Designing a minibinder for bacterial HspR

Target, HspR: MAKNRKGHESRTFLISVAAELAGMHAQTLRTYDRLGLVSPQRTSGGGRWYSEHDVDLLREVQRLSQDEGVNLAGIKRIIELTNQVEALQARVKELTEELAQVRAGQRRDLAVLPKSTALVVWQPRKGGTRT

Starting binder: ESKKERRRRLLREMLRLLRRLARLIRAAEEEGEDEDEEVVESALILKSSARQAEDFAKNPEDDEDEEEDAREQMRAMRRRIRRLRRRQ

This is the structural model for those sequences.
Amino acid sequence: MAKNRKGHESRTFLISVAAELAGMHAQTLRTYDRLGLVSPQRTSGGGRWYSEHDVDLLREVQRLSQDEGVNLAGIKRIIELTNQVEALQARVKELTEELAQVRAGQRRDLAVLPKSTALVVWQPRKGGTRT
Amino acid sequence: ESKKERRRRLLREMLRLLRRLARLIRAAEEEGEDEDEEVVESALILKSSARQAEDFAKNPEDDEDEEEDAREQMRAMRRRIRRLRRRQ
Repeated sequence: MAKNRKGHESRTFLISVAAELAGMHAQTLRTYDRLGLVSPQRTSGGGRWYSEHDVDLLREVQRLSQDEGVNLAGIKRIIELTNQVEALQARVKELTEELAQVRAGQRRDLAVLPKSTALVVWQPRKGGTRT
Repeated sequence: ESKKERRRRLLREMLRLLRRLARLIRAAEEEGEDEDEEVVESALILKSSARQAEDFAKNPEDDEDEEEDAREQMRAMRRRIRRLRRRQ
């Protein structure tokens, strides 16, 4: 359970709690960390703290192993591919936001008179920014 | 200090913290505070810590990874103890 300060998506769990939530023995979680399958954050003292995302991943590993009989190599590959998908989705979101900013900037640029249109006179009026 | 002596020392400290935390939780429950968020969170730490201590006692071989996790758990218990004592 969350023993850290409450955050909407930033709860972290001790290994013993994460193991209970995932239905695994704590030693299995240590093995998965050593193998690089699911690697939690470590404190300066070396203790493991699992995020909500890490626990979700542990549950998926358990499902793939027990329900679908996927071997460890297959699970590792699935996790690697899942990480790649998540990274690409994050990149798509970033590019979408950047495109929106560029498009908004283009509309603002069209409101500025270019030098070659000196025959068209307009005076934009803005509220003062006086302190 | 040998690895066996260190492991025994850690287990003794874990058990000491477990007994102390359990007493504080029971006291809070006797005062009708069993639904308080701090008491509920402390009870969860107690449960997970007891499981870890049991695993620690059953495994006689030293595992430095396990010891590091055990120390983190003990820090968590100490924090819950401090929070419960401030309420009382």

The site on HspR combines positively charged Arg30, Arg34, Arg42 and Arg48, nonpolar Leu14, Ile15, Val17 and Trp49 around Ser16, and acidic Glu20. The 88-residue binder meets it mainly through helices 2 and 3. All structures and outcomes here are computed, with nothing measured at the bench. Each candidate is built from and compared with the current lead, initially the starting binder.

1. Problem: What follows from swapping binder glutamate 68 to alanine, in helix 3? Solution: The modelled interface is about unchanged, and the swap is not kept. Ala68 still rests against target Gly46 but loses the salt bridge to Arg42, which therefore seems dispensable.

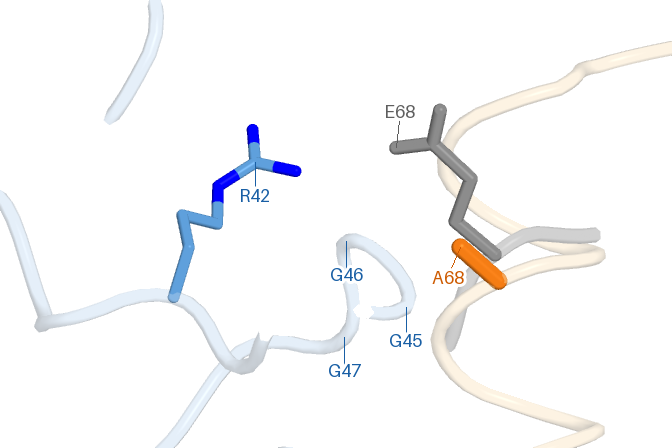
Glutamate 68 to alanine near target Arg42 and Gly46, with the old side chain gray, the new orange and target residues blue. In every panel, a dashed line is a polar contact in that particular model; a bond that most other predictions lack is treated as absent in the text.

2. Problem: How does aspartate 69 to tryptophan, in helix 3, fare? Solution: It is computed to be strongly unfavorable and is dropped. Asp69 pairs with target Arg30 and Arg48, hydrogen-bonds to the Arg48 backbone and lies against Ile15. With tryptophan, the binder cannot be placed reliably, suggesting that this spot needs a small acid.

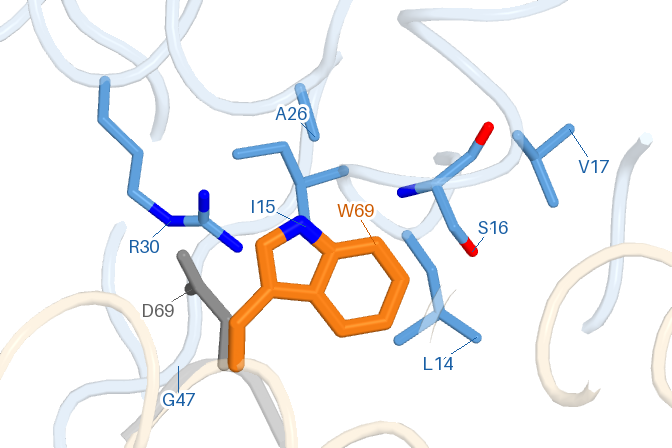
Aspartate 69 to tryptophan, overlaid on the earlier pose, near target Ile15 and Arg30.

3. Problem: What about glutamine 52 to phenylalanine, in helix 2? Solution: The modelled interface improves greatly, making this the current lead. Glutamine only grazes target Ile15 and Arg30, whereas the ring settles against Ile15 and Ser16, probably burying more nonpolar surface.

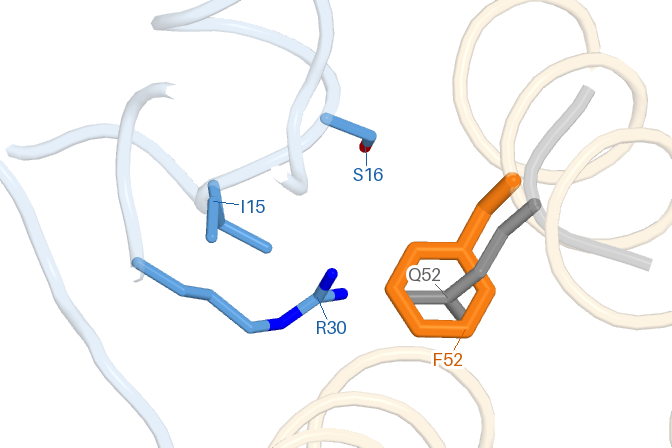
Glutamine 52 to phenylalanine near target Ile15, Ser16 and Arg30.

4. Problem: What comes of glutamate 41 to aspartate in helix 2, with glutamine 73 to isoleucine in helix 3? Solution: The pair is computed to be favorable, and both carry forward. Ile73 trades a hydrogen bond with target Ser16 for packing, while position 41 loses a faint contact with target Lys3. Binder Leu44 also meets target Val17. Better packing may explain the gain, but neither swap is tested alone.

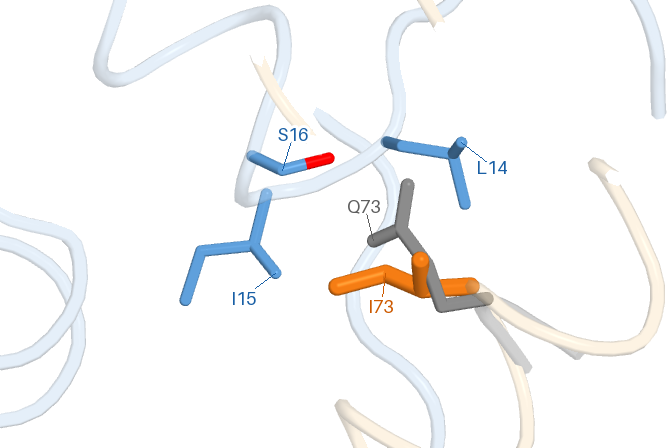
Glutamine 73 to isoleucine near target Leu14, Ile15 and Ser16.

5. Problem: How do isoleucine 45 to valine, phenylalanine 52 to histidine, aspartate 63 to isoleucine and aspartate 65 to glutamate combine? Solution: The modelled interface deteriorates severely, and the lead stands. No dependable pose emerges. Plausible causes include replacing Phe52 with a more polar ring and lengthening helix 3's Asp65, which bridges target Arg34, Arg42 and Arg48. Binder Ile45 and loop residue Asp63 have little contact to lose.

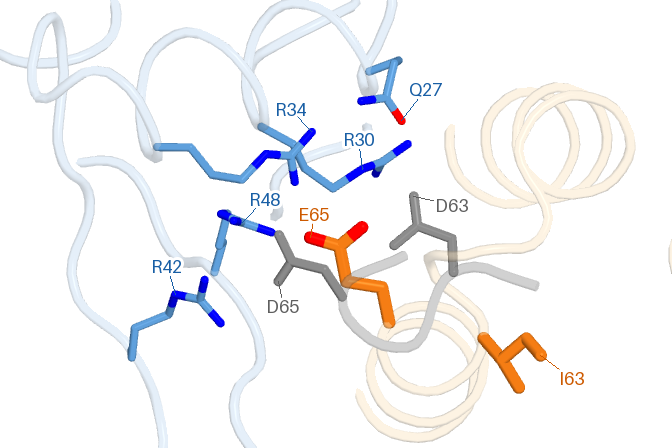
Aspartate 65 to glutamate and aspartate 63 to isoleucine, overlaid on the earlier pose, near target Gln27, Arg34, Arg42 and Arg48.

6. Problem: What of phenylalanine 52 to tyrosine, plus glutamate 66 to arginine, alanine 76 to leucine and arginine 80 to valine in helix 3? Solution: Computed to be highly unfavorable, this candidate is discarded. Tyr52 gains a hydrogen bond to target Arg30, but Arg66 puts positive charge beside that arginine, replacing a salt bridge. Leu76 keeps contact with target Leu14, and position 80 stays unengaged. Repulsion is a likely contributor, though not isolated.

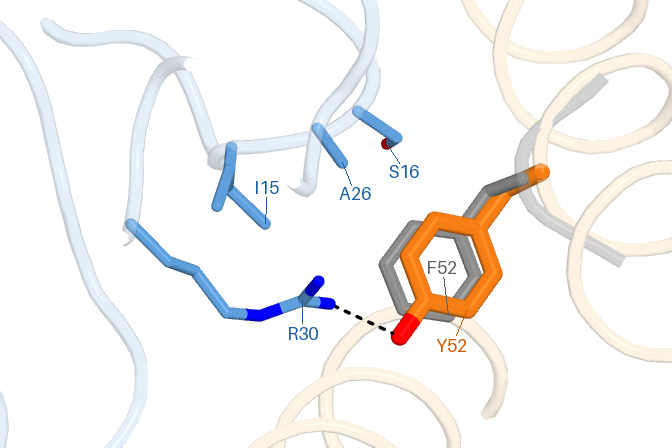
Phenylalanine 52 to tyrosine near target Ser16, Ala26 and Arg30.

7. Problem: What happens with serine 48 to glycine, in helix 2, and aspartate 65 to glutamate? Solution: The modelled interface deteriorates, so neither stays. Gly48 gives up packing against target Ser16 and Val17, and Glu65 holds target Arg34 and Arg48 but loses Arg42. Since charge is preserved, side-chain length may matter at 65.

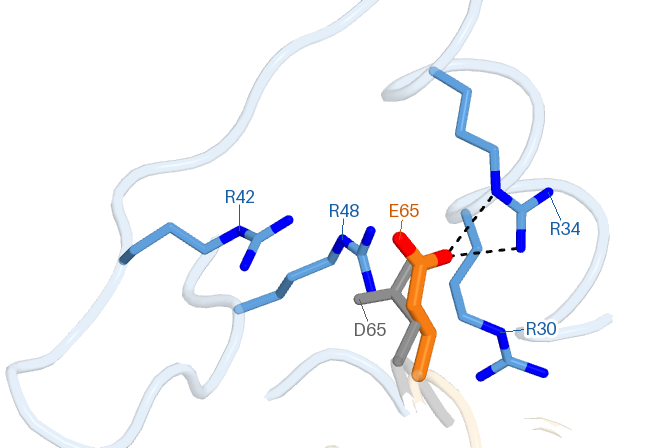
Aspartate 65 to glutamate near target Arg30, Arg34, Arg42 and Arg48.

8. Problem: What does alanine 76 to valine do? Solution: The swap is computed to be very unfavorable and is set aside. Valine reaches target Trp49 as well as Leu14, but the binder shifts, breaking hydrogen bonds from its Asp69 and Glu72 to the target's Arg48 backbone and Thr43, respectively. The added bulk may unseat helix 3.

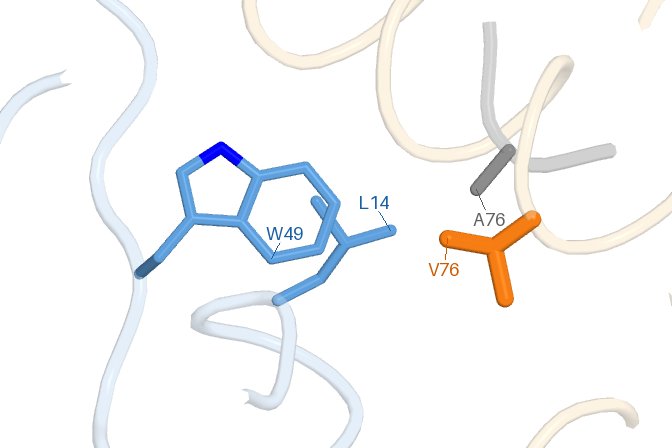
Alanine 76 to valine near target Leu14 and Trp49.

9. Problem: How about isoleucine 45 to leucine and aspartate 55 to glutamate in helix 2, with glutamate 68 to alanine and alanine 76 to valine? Solution: The modelled interface improves, and all four enter the current lead. Where Asp55 hydrogen-bonds to target His25, the longer Glu55 lies against His25 and Ala26 and bonds to the backbone of Ala26 and Gln27. Leu45 makes only glancing contacts, and Ala68 again forgoes its salt bridge. Val76 reaches target Trp49, this time with binder Asp69 keeping its backbone bond, so valine's effect seems to depend on context.

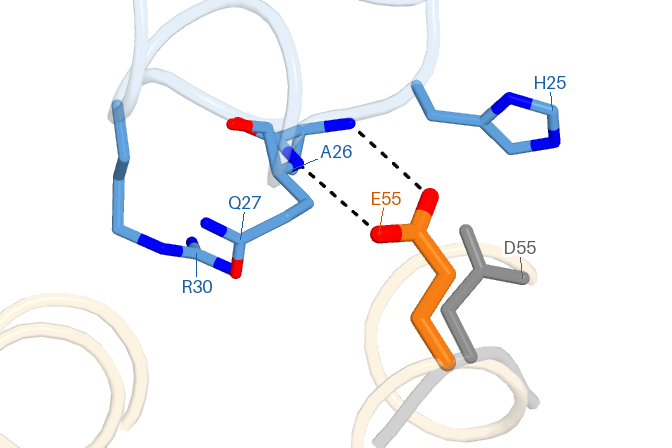
Aspartate 55 to glutamate near target His25, Ala26 and Gln27.

10. Problem: What results from aspartate 41 to glycine, glutamate 66 to arginine, aspartate 69 to tyrosine and arginine 79 to threonine? Solution: The modelled interface deteriorates sharply, and none is retained. The binder's placement becomes uncertain. The swaps remove a positive charge near target Lys3, but also a side chain contacting Met1 and both acids paired with Arg30, probably the greater cost.

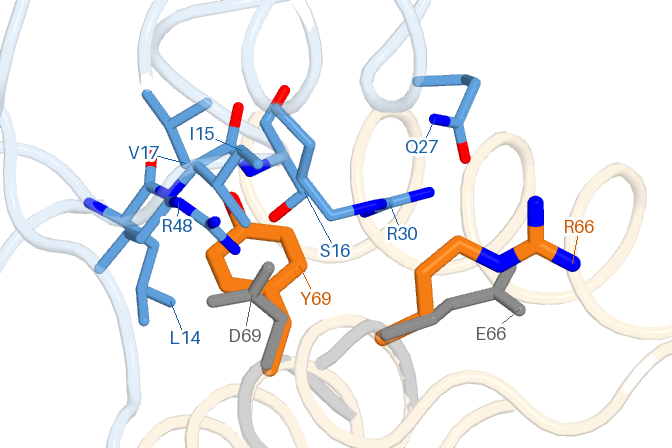
Aspartate 69 to tyrosine and glutamate 66 to arginine, overlaid on the earlier pose, near target Ile15, Arg30 and Arg48.

11. Problem: How do glutamate 31 to alanine, leucine 45 to phenylalanine, lysine 47 to arginine and isoleucine 73 to glutamate fare? Solution: They are computed to be about neutral, leaving the lead in place. Phe45 and Glu73 lean on target Leu14, and Glu73 hydrogen-bonds to target Ser16. Arg47 preserves the salt bridge to target Glu20, while Ala31, in helix 1, makes no lasting contact. Losses elsewhere, including binder Glu66's bridge to target Arg30, may offset the gains.

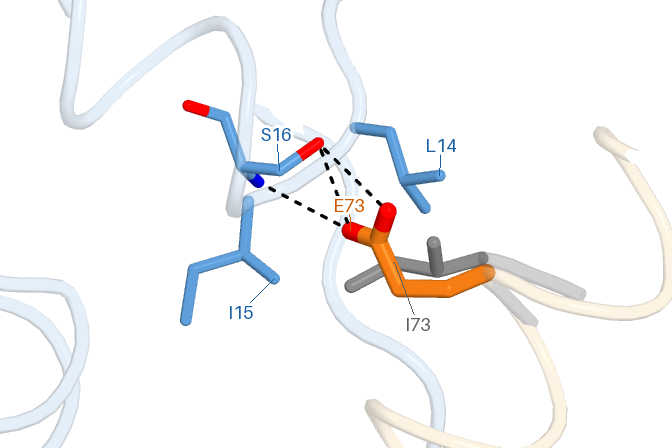
Isoleucine 73 to glutamate near target Leu14, Ile15 and Ser16.

12. Problem: What about glutamate 66 to aspartate with valine 76 to leucine? Solution: This pair is computed to be unfavorable and is dropped. Leu76 still contacts target Leu14 and Trp49, but binder residues 66 and 69 both lose their salt bridges to target Arg30. The shorter acid may lack reach, or leucine may nudge the helix.

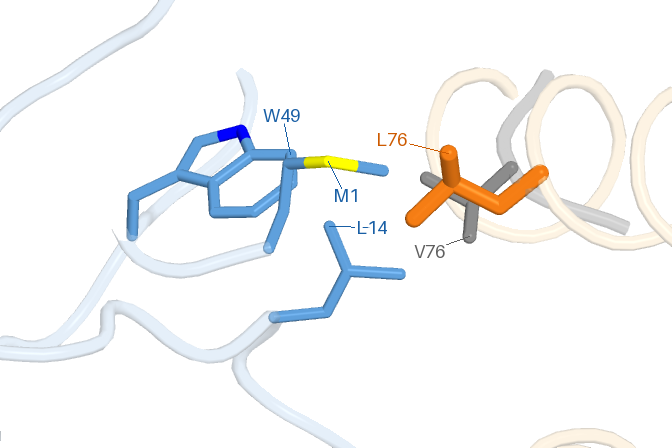
Valine 76 to leucine near target Met1, Leu14 and Trp49.

13. Problem: What follows from aspartate 65 to proline and aspartate 69 to glutamate? Solution: The modelled interface deteriorates greatly, so the lead holds. No reliable arrangement is found. Proline removes an acid from the target's arginine cluster and constrains the backbone, while glutamate may be too long for Asp69's niche. Either could be responsible.

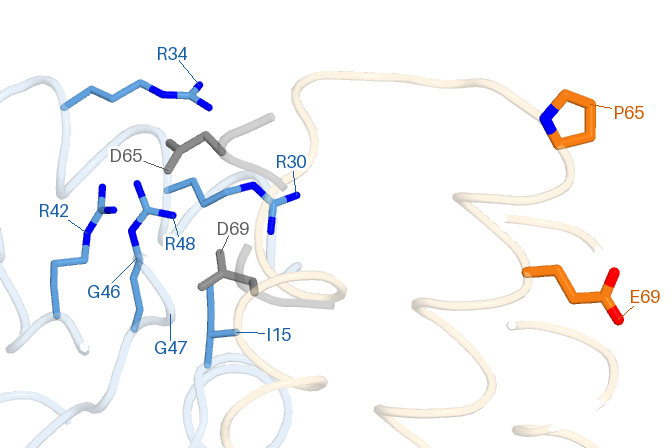
Aspartate 69 to glutamate and aspartate 65 to proline, overlaid on the earlier pose, near target Arg30, Arg34, Arg42 and Arg48.

14. Problem: What does glutamate 55 to serine do? Solution: The modelled interface holds about level, and Glu55 stays. Serine loses the contacts with target His25, Ala26 and Gln27 at no evident cost, which cautions against crediting candidate 9's gain to Glu55 alone.

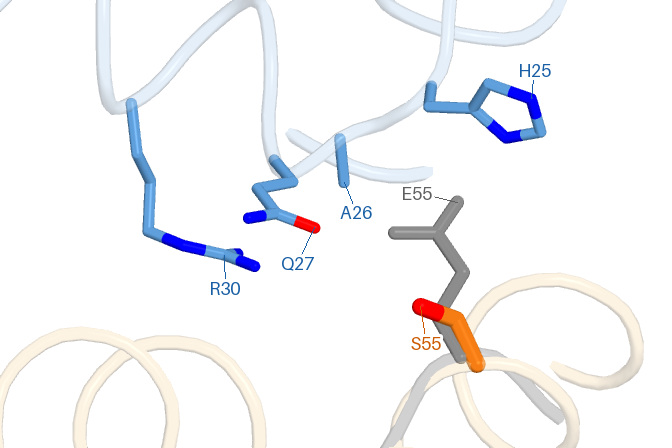
Glutamate 55 to serine near target His25, Ala26 and Gln27.

15. Problem: How do leucine 45 to phenylalanine, lysine 47 to arginine, serine 48 to glycine and methionine 74 to isoleucine combine? Solution: They are computed to make little difference and are not adopted. Arg47 still pairs with target Glu20, and position 74 has no stable partner. Gly48 loses packing, perhaps offset as binder Phe45, Leu44 and Ser49 engage target Val17, Leu21 and Ser16, respectively.

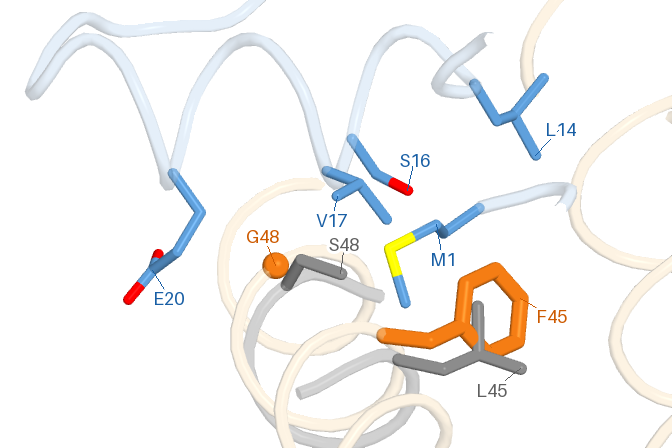
Leucine 45 to phenylalanine and serine 48 to glycine near target Ser16, Val17 and Glu20.

16. Problem: What comes of serine 48 to alanine with methionine 74 to isoleucine? Solution: The modelled interface is much the same, and the lead remains. Ala48 fits against target Ser16, Val17 and now Glu20, while Ile74 remains uninvolved. The serine hydroxyl appears unnecessary.

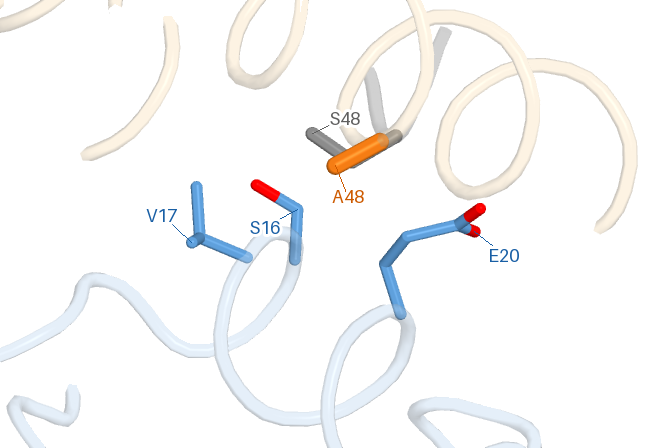
Serine 48 to alanine near target Ser16, Val17 and Glu20.

The best design overall is candidate 9, whose predicted interface is confident and far better than the starting one. It carries Asp41, Leu45, Phe52, Glu55, Ala68, Ile73 and Val76.

Final binder: ESKKERRRRLLREMLRLLRRLARLIRAAEEEGEDEDEEVVDSALLLKSSARFAEEFAKNPEDDEDEEADAREIMRVMRRRIRRLRRRQ

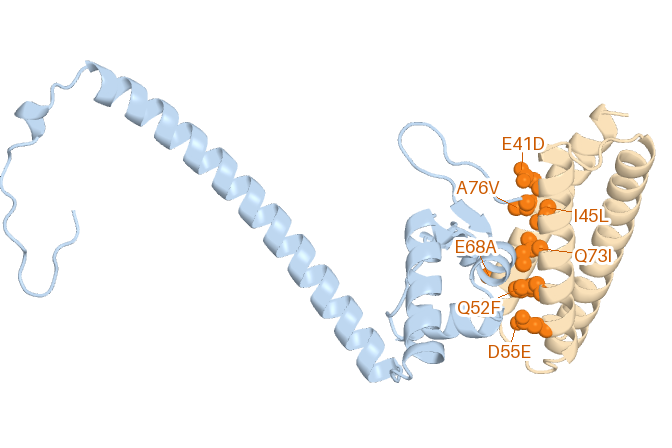
The final complex, with HspR pale blue, the binder pale orange and side chains that differ from the start as orange spheres.

Against HspR, the predictions favor acids of particular lengths facing the arginine cluster: binder Asp65, Glu66 and Asp69. Every candidate altering one of them fares worse, although only position 69 is tested alone. They also favor a nonpolar ring at 52, against target Ser16 and Ala26, the clearest single gain.

In support, binder Glu72 and Ile73 cover target Leu14, a small residue at 48 sits against target Ser16 and Val17, and positive residues at 47 and 51 pair with target Glu20. Binder positions 55 and 68 tolerate smaller, neutral side chains. The predictions argue against bulky aromatics at 69, positive charge at 66, and enlarging position 76 without checking that the nearby hydrogen bonds survive.